# Reading an acidic, greasy groove: nanobody mutations against a HicB-like antitoxin

## The chemical problem

This site asks a binder to do two things at once. Part of it is greasy, with isoleucine, leucine, phenylalanine and tyrosine side chains that want nonpolar cover. Threaded through that are several acidic residues, which reward positive charge or a hydrogen bond and punish negative charge. A helix supplies one side of the surface, and strands and loops supply the other. A useful side chain has to suit its own small patch without disturbing its neighbors.

The target is an archaeal HicB-like antitoxin domain-containing protein, and the sequence used may be one domain of it. HicB antitoxins typically neutralize partner toxins called HicA.

Target sequence: MNIEMENQLSCNVSIITEKIDDKLVYLARCEELGISDFGDTIEEALKHLKTSLNLLIKYDSSKAEPLKKMQPLFTTRLFL

The binder is a nanobody, which meets the target through three loops, CDR1 to CDR3. Residues are numbered sequentially along each chain, not by an antibody scheme.

Starting nanobody: QVQLVESGGGLVQAGGSLRLSCAASERIFRLGAMGWFRQAPGKEREFVAAIHLSFDITDYADSVKGRFTISRDNNKNTISLQMNSLKPEDTAVYYCAAGPPSEDLELAEEYDHWGQGTQVTVSS

A model of the two together, with the target as the first chain:
């Protein structure tokens, strides 16, 4: 029997497109911390966001606390 | 095609001060990391200072700590380098650089965009 779950860090990420200097990019936002980065692809945006989050946590370890919970985010569209 | 534009270089006597500025487009500034490198004649380019723009996390070469200060102005999409207590060995062409977020801001390969450079000459 072995039910030890590690405090793995994770975040919920929303991805939208944005226009910067007339070029469409992907903006990835960590919902728990409100931190965003962009890239020309979703994969690049996620890579840049992960790098920024790791750097922030290295500088200020208290920023890791909201990322220890694996609470799922559910989204939908409400028609008016 | 101007991505990064340095200004503020010049000739100054030892012990003096200069302030360099680097203006970037919105896209380049929002990449997340900017910094300064320098190259003296006959030497390899070396790291001077850098800043992660989202968190104001800074890094400095040991040779300039306490004398140089990097800063940013989000309204103008610029970074600056205040250089105090200048020495003749600070003489170099200073380059502004920009790139995506990096855990190793001192590494030149982490920067995708470079300015043309501005000359700083410190006379004794």
């Amino acid at each position: 029997m072995n039910i030890e779950m590690e405090n793995q860090l994770s975040c919920n990420v929303s991805i939208i497109t944005e226009k910067i200097d007339d070029k469409l990019v992907y903006l990835a936002r960590c919902e728990e911390l409100g931190i965003s980065d962009f890239g020309d692809t979703i994969e690049e945006a996620l890579k840049h966001l992960k790098t920024s989050l790791n750097l922030l946590i290295k500088y200020d370890s208290s920023k890791a606390e909201p990322l220890k919970k694996m609470q799922p985010l559910f989204t939908t569209r409400l028609f008016l | 095609q101007v991505q990064l534009v340095e200004s503020g270089g010049g000739l100054v006597q030892a012990g003096g001060s200069l302030r360099l500025s680097c203006a970037a487009s919105e896209r380049i500034f929002r990449l997340g990391a900017m910094g300064w490198f320098r190259q003296a004649p006959g030497k390899e380019r070396e790291f001077v200072a850098a800043i992660h723009l989202s968190f104001d996390i800074t890094d400095y070469a040991d040779s300039v700590k306490g004398r140089f200060t990097i800063s940013r102005d989000n309204n103008k999409n610029t970074i600056s380098l205040q250089m105090n207590s200048l020495k003749p060995e600070d003489t170099a062409v200073y380059y502004c650089a920009a790139g995506p977020p990096s855990e190793d801001l001192e590494l030149a390969e982490e920067y995708d965009h470079w300015g043309q450079g501005t000359q700083v000459t410190v006379s004794s």

The structures, and the direction of every binding change below, came from computation; no measurement has confirmed them.

In the starting model, CDR1 sat near the target's E18, I20, D21, F38 and D40. CDR2 faced I35, S52, L55, L56 and Y59, and CDR3 lay near H48 and T51. Each step was built on the parent, meaning the best predicted design so far, and a variant became the new parent only if it was predicted to be better.

## Step 1: P101->G + E103->D

Both mutations were in CDR3. P101 rested against the target's H48 and T51, while E103 only grazed T51, N54 and L55. The first mutation removed a rigid ring, and the second shortened an acidic side chain by one carbon.

The pair brought a large predicted loss, so the parent stayed as it was. The variant had no reliable bound model, so its new contacts are unknown. Losing the proline's surface and stiffness may have hurt, but the two mutations were not separated.

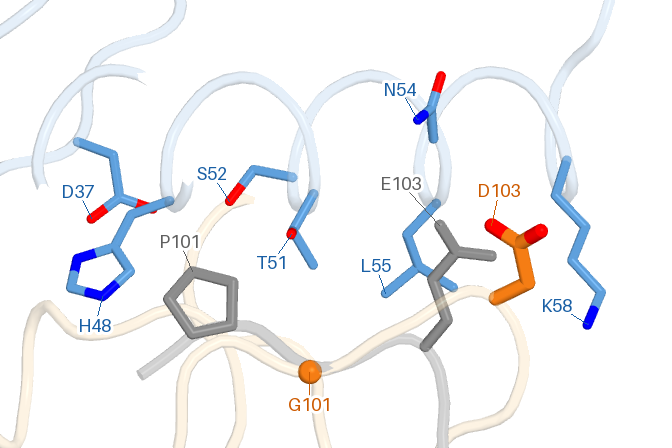
Close-up of P101->G and E103->D, with the old side chains in gray, the new ones in orange and the target's D37, H48, T51, S52, N54, L55 and K58 in blue. Only one of the repeated predictions is pictured each time, with dashes for its possible hydrogen bonds; the text follows the consensus of the predictions, so the two can differ.

## Step 2: R27->E + F55->Q

R27, in CDR1, lay against the target's I20, D21 and F38. It formed a salt bridge with D40, and its backbone hydrogen-bonded to D21, although its charge also sat near the like-charged K23. F55, in CDR2, covered I35, S52 and L56.

The double mutant was a poorer predicted binder, and the parent was kept. Its bound arrangement could not be modelled with confidence. Reversing the charge at 27 would be expected to set E27 against D21 and D40, but the share due to Q55 cannot be separated out.

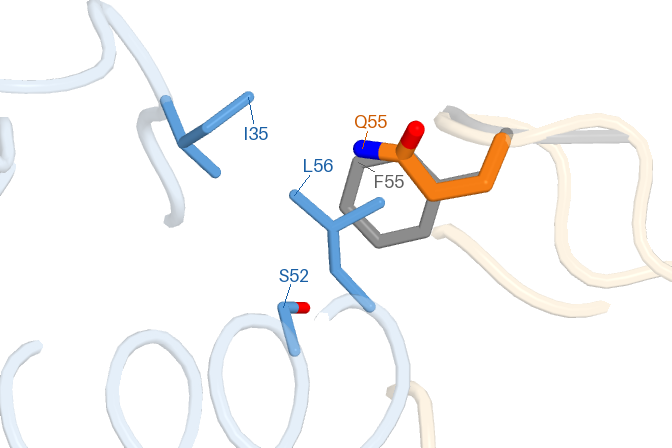
Close-up of F55->Q, with the variant laid onto the earlier design's pose and the target's I35, S52 and L56 drawn.

## Step 3: F55->L

Here F55 was changed alone, from an aromatic ring to a smaller, branched nonpolar side chain. The old residue covered the target's I35, S52 and L56.

The calculation put the variant level with the parent, which was retained. L55 touched the same three target residues. Elsewhere, the binder's E103 gained contact and a hydrogen bond with the target's N54, while E26 lost its contact with I20. Both side chains are nonpolar, which probably explains why the patch accepted either one.

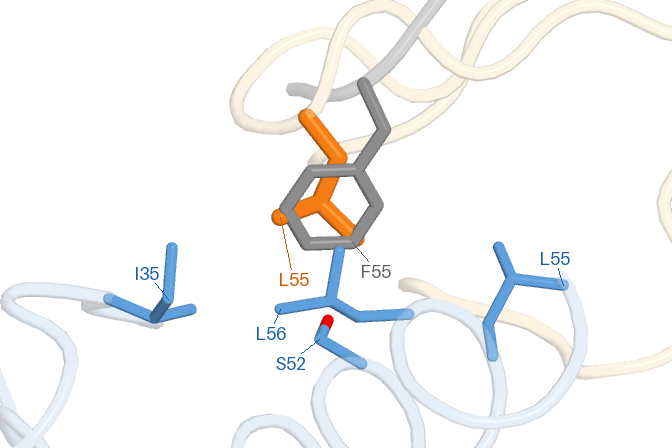
Close-up of F55->L, with the target's I35, S52, L55 and L56 drawn.

## Step 4: L31->V

L31, in CDR1, lay against the target's F38. Valine is also nonpolar but is one carbon shorter.

This mutation was predicted to weaken binding, so the parent did not change. No trustworthy bound model came out of it, and the new contacts cannot be described. One possible reason is that valine offers less nonpolar surface to F38.

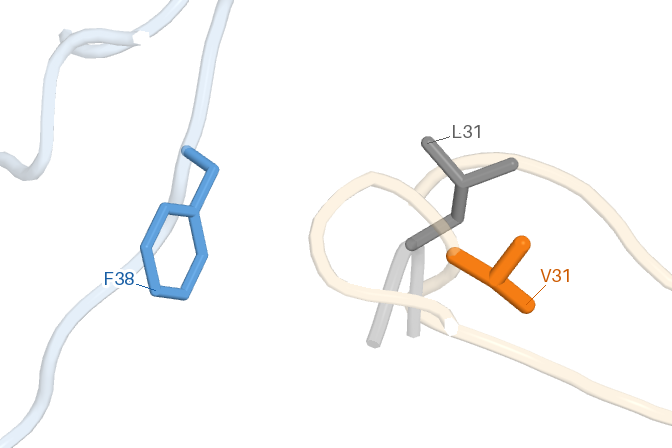
Close-up of L31->V, with the target's F38 drawn.

## Step 5: R30->Y

R30, in CDR1, did two jobs in the parent. Its charge made a salt bridge with the target's E18, and the rest of the side chain lay against I20 and F38. Tyrosine offers an aromatic ring but no positive charge.

The variant was disfavored by the calculation, and the parent held its place. Its binding pose was too uncertain to read contacts from. The missing positive charge opposite E18 is a plausible cause.

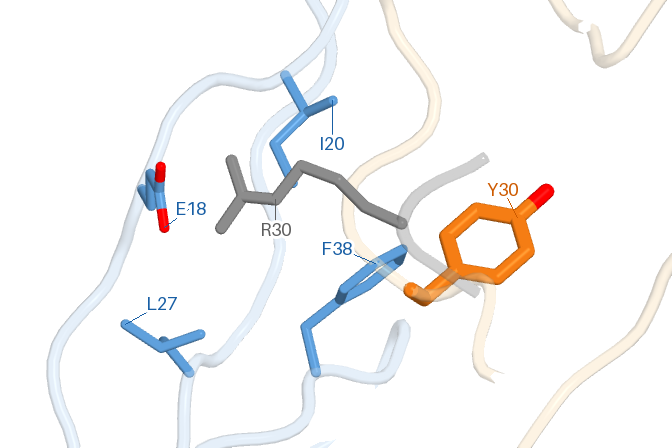
Close-up of R30->Y, with the variant laid onto the earlier design's pose and the target's E18, I20, L27 and F38 drawn.

## Step 6: F55->V

Position 55 was changed again, this time from phenylalanine to the compact, nonpolar valine. In the parent, F55 still covered the target's I35, S52 and L56.

The result was a large predicted gain, and the V55 design became the new parent. V55 kept contact with all three target residues. Next to it, the binder's S54 gained hydrogen bonds to the target's D37 and S52, while R27 lost its contact with I20. The smaller side chain may have let this part of CDR2 settle closer, giving S54 its new partners.

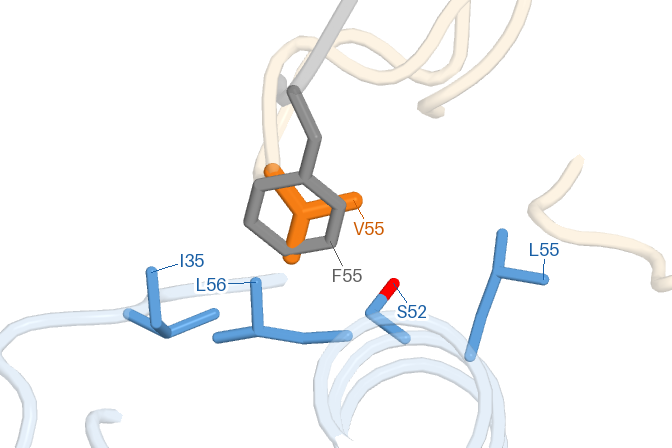
Close-up of F55->V, with the target's I35, S52, L55 and L56 drawn.

## Step 7: S102->T

S102, in CDR3, only brushed the target's T51. Threonine keeps the hydroxyl and adds a methyl group.

The mutation was predicted to diminish binding, so the parent remained the V55 design. T102 made light contact with T51 and L55. The binder's H52 gained a hydrogen bond to the target's S52, while E103 lost its salt bridge with K58. These mixed changes do not clearly explain the result.

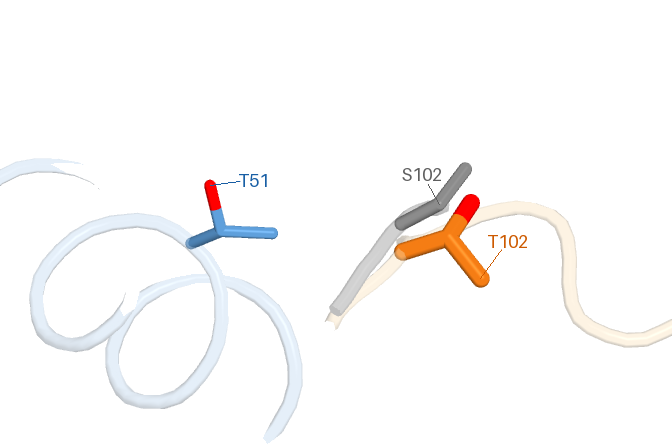
Close-up of S102->T, with the target's T51 drawn.

## Step 8: S102->G

The same serine, lightly touching T51, was now replaced by glycine, which has no side chain beyond a hydrogen.

The predicted loss was large, and the parent was unchanged. G102 still sat at the edge of T51 and L55. H52 gained a hydrogen bond to the target's S52, and S54 gained one to the backbone of S36. Against that, S54 lost its bond to S52, E26 its contact with I20, and E103 its salt bridge with K58. Glycine's extra flexibility may have contributed, though that would not account for the threonine result.

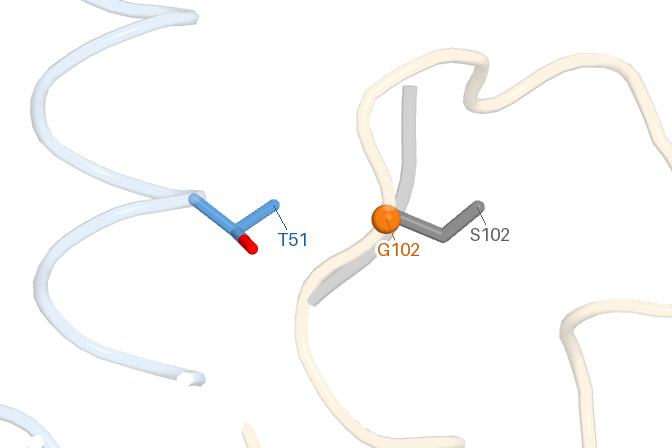
Close-up of S102->G, with the target's T51 drawn.

## Step 9: E26->I + S102->L

E26, in CDR1, lay against the target's I20, and S102 made its usual slight contact with T51. Both mutations installed larger nonpolar side chains or removed polar groups.

Together they were much poorer in predicted binding, and the parent stayed. I26 made only marginal contact with I20, despite being nonpolar itself. L102 touched T51 and L55 lightly. H52 again gained a hydrogen bond to the target's S52, and the E103 salt bridge with K58 was again lost. The extra nonpolar surface found little to cover, but neither mutation can be blamed individually.

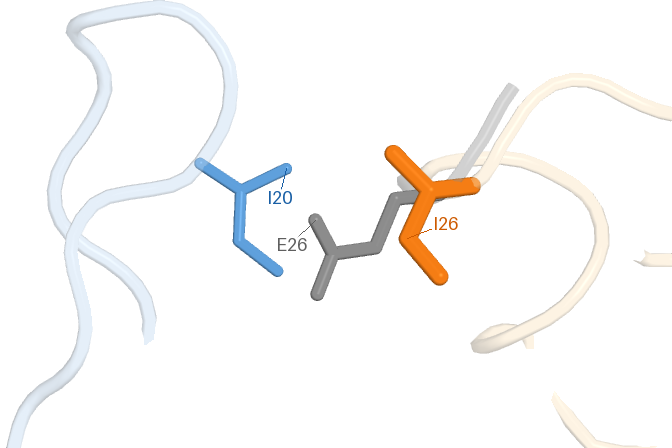
Close-up of E26->I, with the target's I20 drawn.

## Step 10: R30->Y

This mutation was repeated in the V55 parent. There, R30 lay against the target's I20 and F38, but its salt bridge with E18 was not seen in the model.

The calculation disfavored tyrosine strongly, and the parent was kept. Y30 covered the same two nonpolar residues, so lost contact at this position is not the explanation. H52 gained a hydrogen bond to the target's S52, and E103 gained one to N54. S54 lost its bond to S52, V55 its contact with S52, and E103 its salt bridge with K58. Removing a positive charge from an acidic neighborhood remains a reasonable inference.

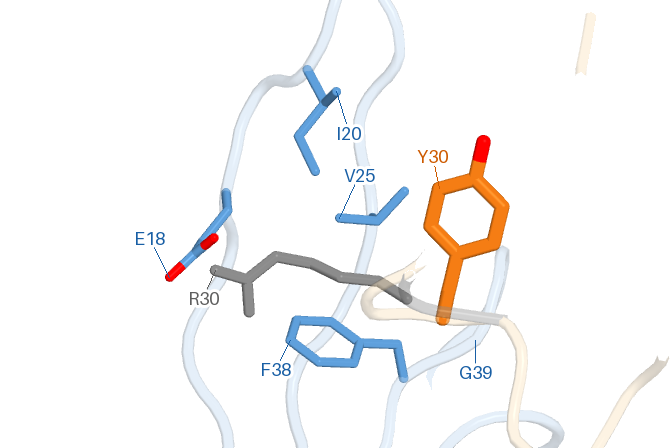
Close-up of R30->Y, with the target's E18, I20, V25, F38 and G39 drawn.

## Step 11: G32->R

G32, in CDR1, came only marginally near the target's D37. Arginine would add a long, positively charged side chain facing an acidic residue.

The outcome was a clear predicted loss, leaving the parent in place. R32 made no more than slight contact with D37. New hydrogen bonds joined H52 to the target's S52 and D59 to the target's Y59, which D59 also touched. However, R27 lost its salt bridge with D40, E26 its contact with I20, and S54 its bond to S52. The bulk of arginine may have disturbed these neighbors without securing D37 in return.

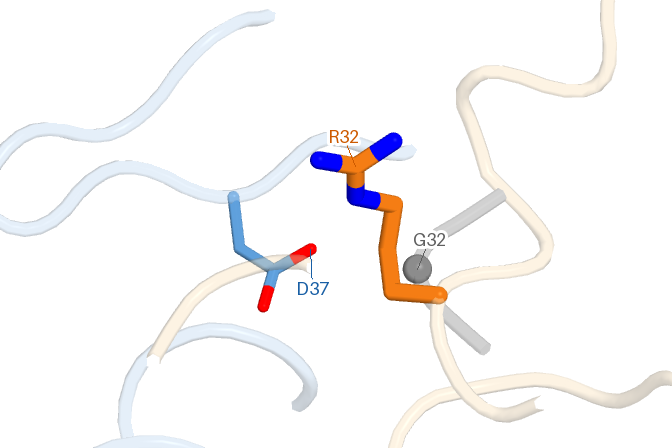
Close-up of G32->R, with the target's D37 drawn.

## Step 12: H52->N + D104->N

H52, in CDR2, lay against the target's L55. D104, in CDR3, had no lasting contact with the target. The first mutation exchanged an aromatic ring for a smaller amide, and the second replaced an acid with its neutral counterpart.

The pair was a better predicted binder, and this design became the new parent. N52 kept its contact with L55 and hydrogen-bonded to the target's S52; N104 still had no steady partner. S54 exchanged its bond to S52 for one to the backbone of S36, and E103 lost its salt bridge with K58. The compact, polar N52 suits a spot that has both a serine and a leucine, but the contribution of N104 was never isolated.

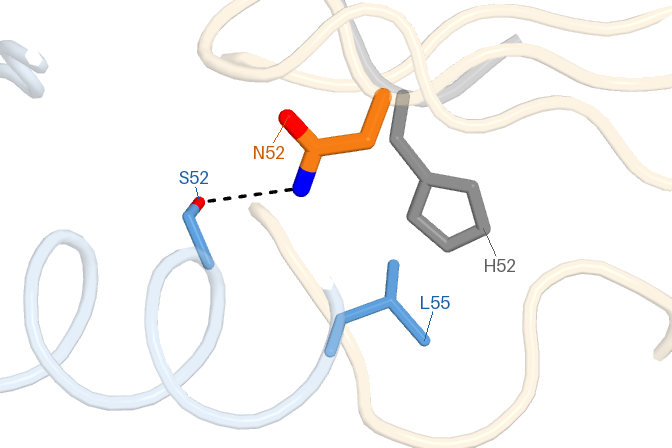
Close-up of H52->N, with the target's S52 and L55 drawn.

## Step 13: T58->I

T58, in CDR2, sat at the fringe of the interface, near the target's Y59. Isoleucine is larger and fully nonpolar.

Predicted binding was essentially unchanged, so the parent carried on. I58 had the same faint contact with Y59. With so little contact before or after, a neutral result is unsurprising.

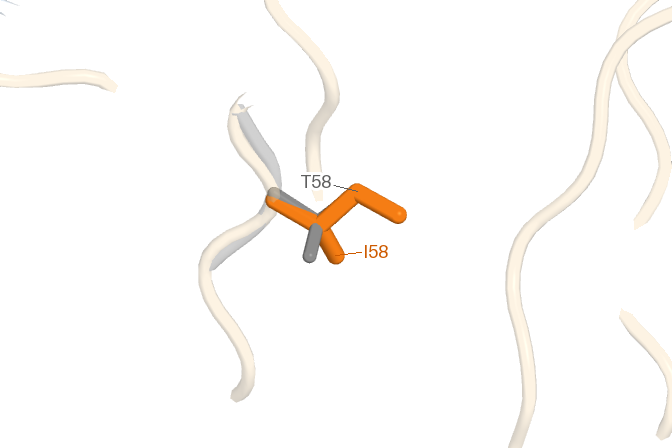
Close-up of T58->I, where no target residue is close enough to be drawn.

## Step 14: V55->N

V55 covered the target's I35, S52 and L56. Asparagine is close to valine in size but polar.

The calculation found no real difference, and the parent was retained. N55 hydrogen-bonded to the backbone of the target's S52 and kept its contact with L56, but no longer touched I35. S54 swapped its bond to the S36 backbone for one to S52, and E103 gained contact and a hydrogen bond with N54. The new polar contacts probably offset the lost nonpolar cover.

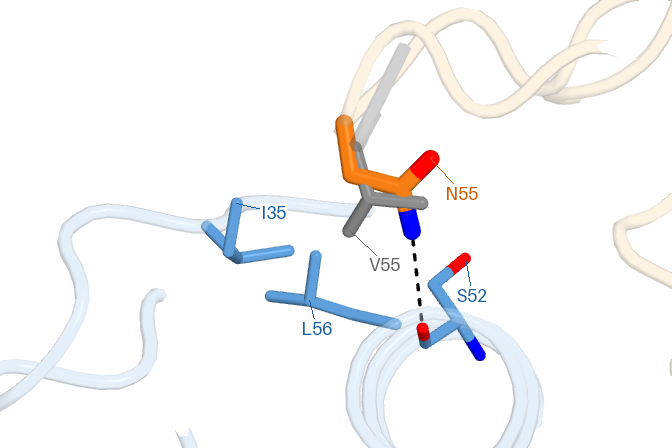
Close-up of V55->N, with the target's I35, S52 and L56 drawn.

## Step 15: P101->R

P101 rested against the target's H48 and T51. Arginine offered more reach and a positive charge, with the acidic D37 nearby.

A large predicted loss followed, and the parent stayed. This happened even though R101 formed a salt bridge with D37, hydrogen-bonded to H48 and still touched T51. D59 also gained contact and a hydrogen bond with the target's Y59. Elsewhere, R30 lost its salt bridge with E18, S54 its bond to the S36 backbone, and P100 its contact with H48, while E26 came near the like-charged D21. The long side chain may have cost more among its neighbors than it gained.

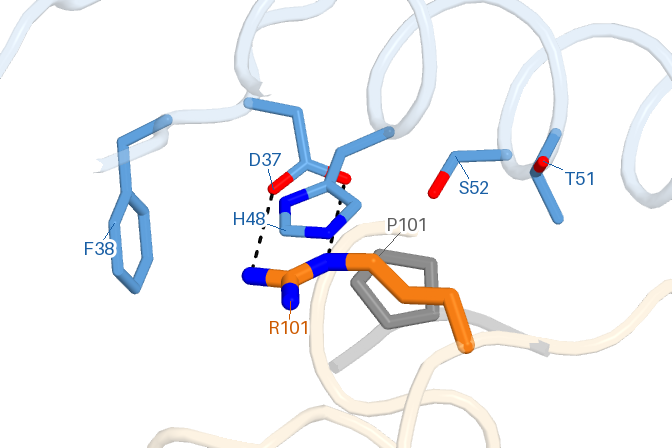
Close-up of P101->R, with the target's D37, F38, H48, T51 and S52 drawn.

## Step 16: S54->E

S54, in CDR2, hydrogen-bonded to the target's D37 and to the backbone of S36. Glutamate is longer and negatively charged.

The mutation was predicted to weaken binding greatly, so the parent was unchanged. E54 lay against D37, and both hydrogen bonds were gone. Repulsion between two acids is the likely reason.

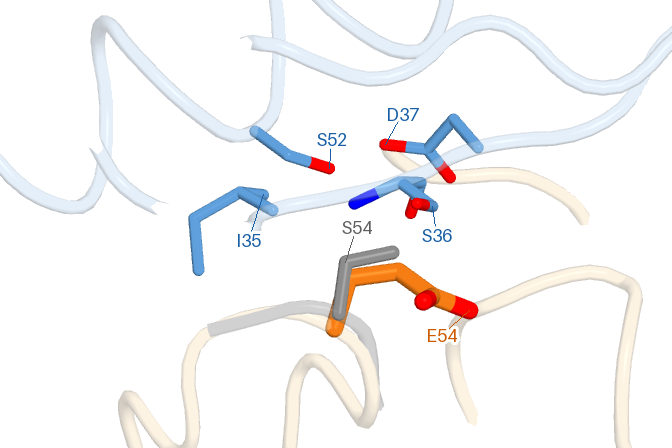
Close-up of S54->E, with the target's I35, S36, D37 and S52 drawn.

## Step 17: E26->K

E26 lay against the target's I20. Lysine reversed its charge.

The variant matched the parent in predicted binding, and the parent was kept. K26 had no steady contact with the target, so the contact between E26 and I20 was probably worth little.

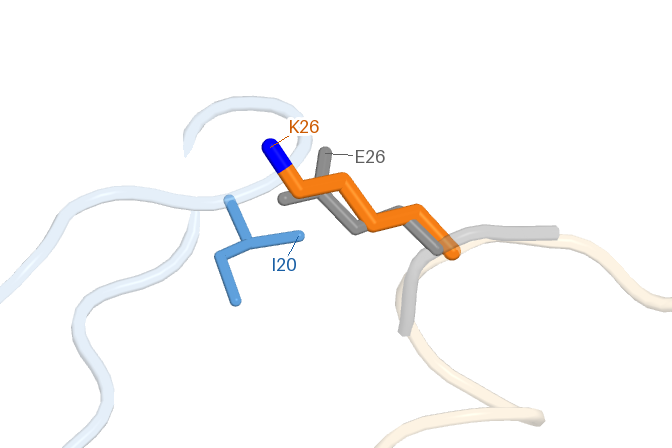
Close-up of E26->K, with the target's I20 drawn.

## Step 18: V55->L + P100->D

V55 covered the target's I35, S52 and L56, while P100, in CDR3, lay against H48. The pair put a larger nonpolar side chain in CDR2 and an acid in CDR3.

The double mutant was a far poorer predicted binder, and the parent stood. L55 kept the old contacts and added the target's L55, and D100 still touched H48. Contacts alone therefore do not explain the drop. The larger side chain at 55 may have contributed, but the effect of D100 cannot be separated from it.

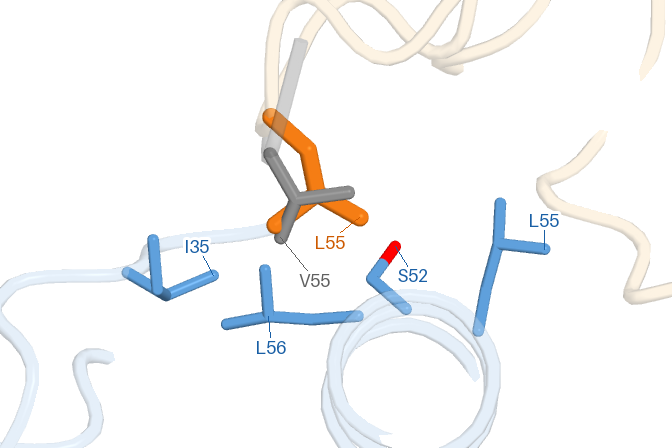
Close-up of V55->L, with the target's I35, S52, L55 and L56 drawn.

## The best predicted design

The overall best was the design from step 12, which carries F55->V, H52->N and D104->N. It was predicted to bind far better than the starting nanobody, with moderate confidence in the modelled interface.

Final nanobody: QVQLVESGGGLVQAGGSLRLSCAASERIFRLGAMGWFRQAPGKEREFVAAINLSVDITDYADSVKGRFTISRDNNKNTISLQMNSLKPEDTAVYYCAAGPPSENLELAEEYDHWGQGTQVTVSS

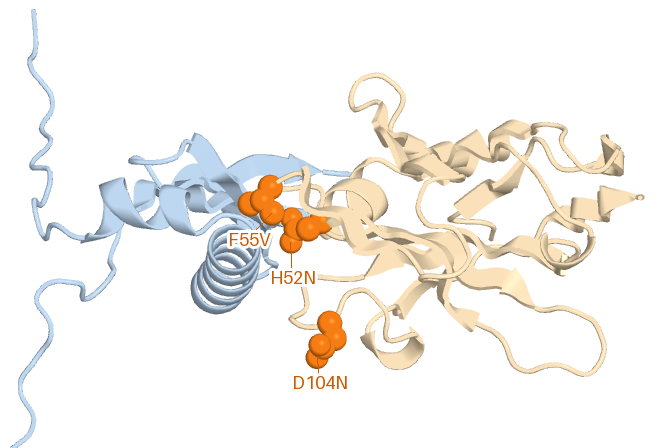
The whole final complex, with the target in pale blue, the binder in pale orange and the side chains that differ from the start shown as orange spheres.

## What this target wants from a binder

The predictions favor a positive charge at binder position 30, near the target's E18, with enough side chain to cover I20 and F38. Tyrosine fell short twice, even when it kept the nonpolar contacts. R27 forms a salt bridge with D40 in the final model, and keeping it is sensible, though its only replacement was tested alongside another mutation. Leucine was favored over valine at 31, facing F38.

In CDR2, position 55 favors a compact side chain over the target's I35, S52 and L56. Valine and asparagine scored alike, while phenylalanine and leucine were level with each other in the starting design, and phenylalanine was well behind valine. Size therefore seems to matter more here than greasiness. Position 54 suits a small hydrogen-bonding residue such as serine, and an acid beside D37 should be avoided. Asparagine at 52 is promising near the target's S52 and L55, but its benefit was seen only together with D104->N. I57 provides nonpolar cover for the target's L55, L56 and Y59, and was never varied.

In CDR3, the predictions favor keeping P101 against H48 and T51: arginine did much worse, as did glycine in a double mutant. Serine at 102 is also best left alone, even though it hardly meets the target. Positions 26 and 58 appear more tolerant, since E26->K and T58->I changed little.

The broader lesson is that a new contact is not automatically a gain. The predictions favor compact side chains in CDR2, positive charge near E18 and D40, no added acid near D37, and no bulky arginine at 32 or 101 to reach for D37.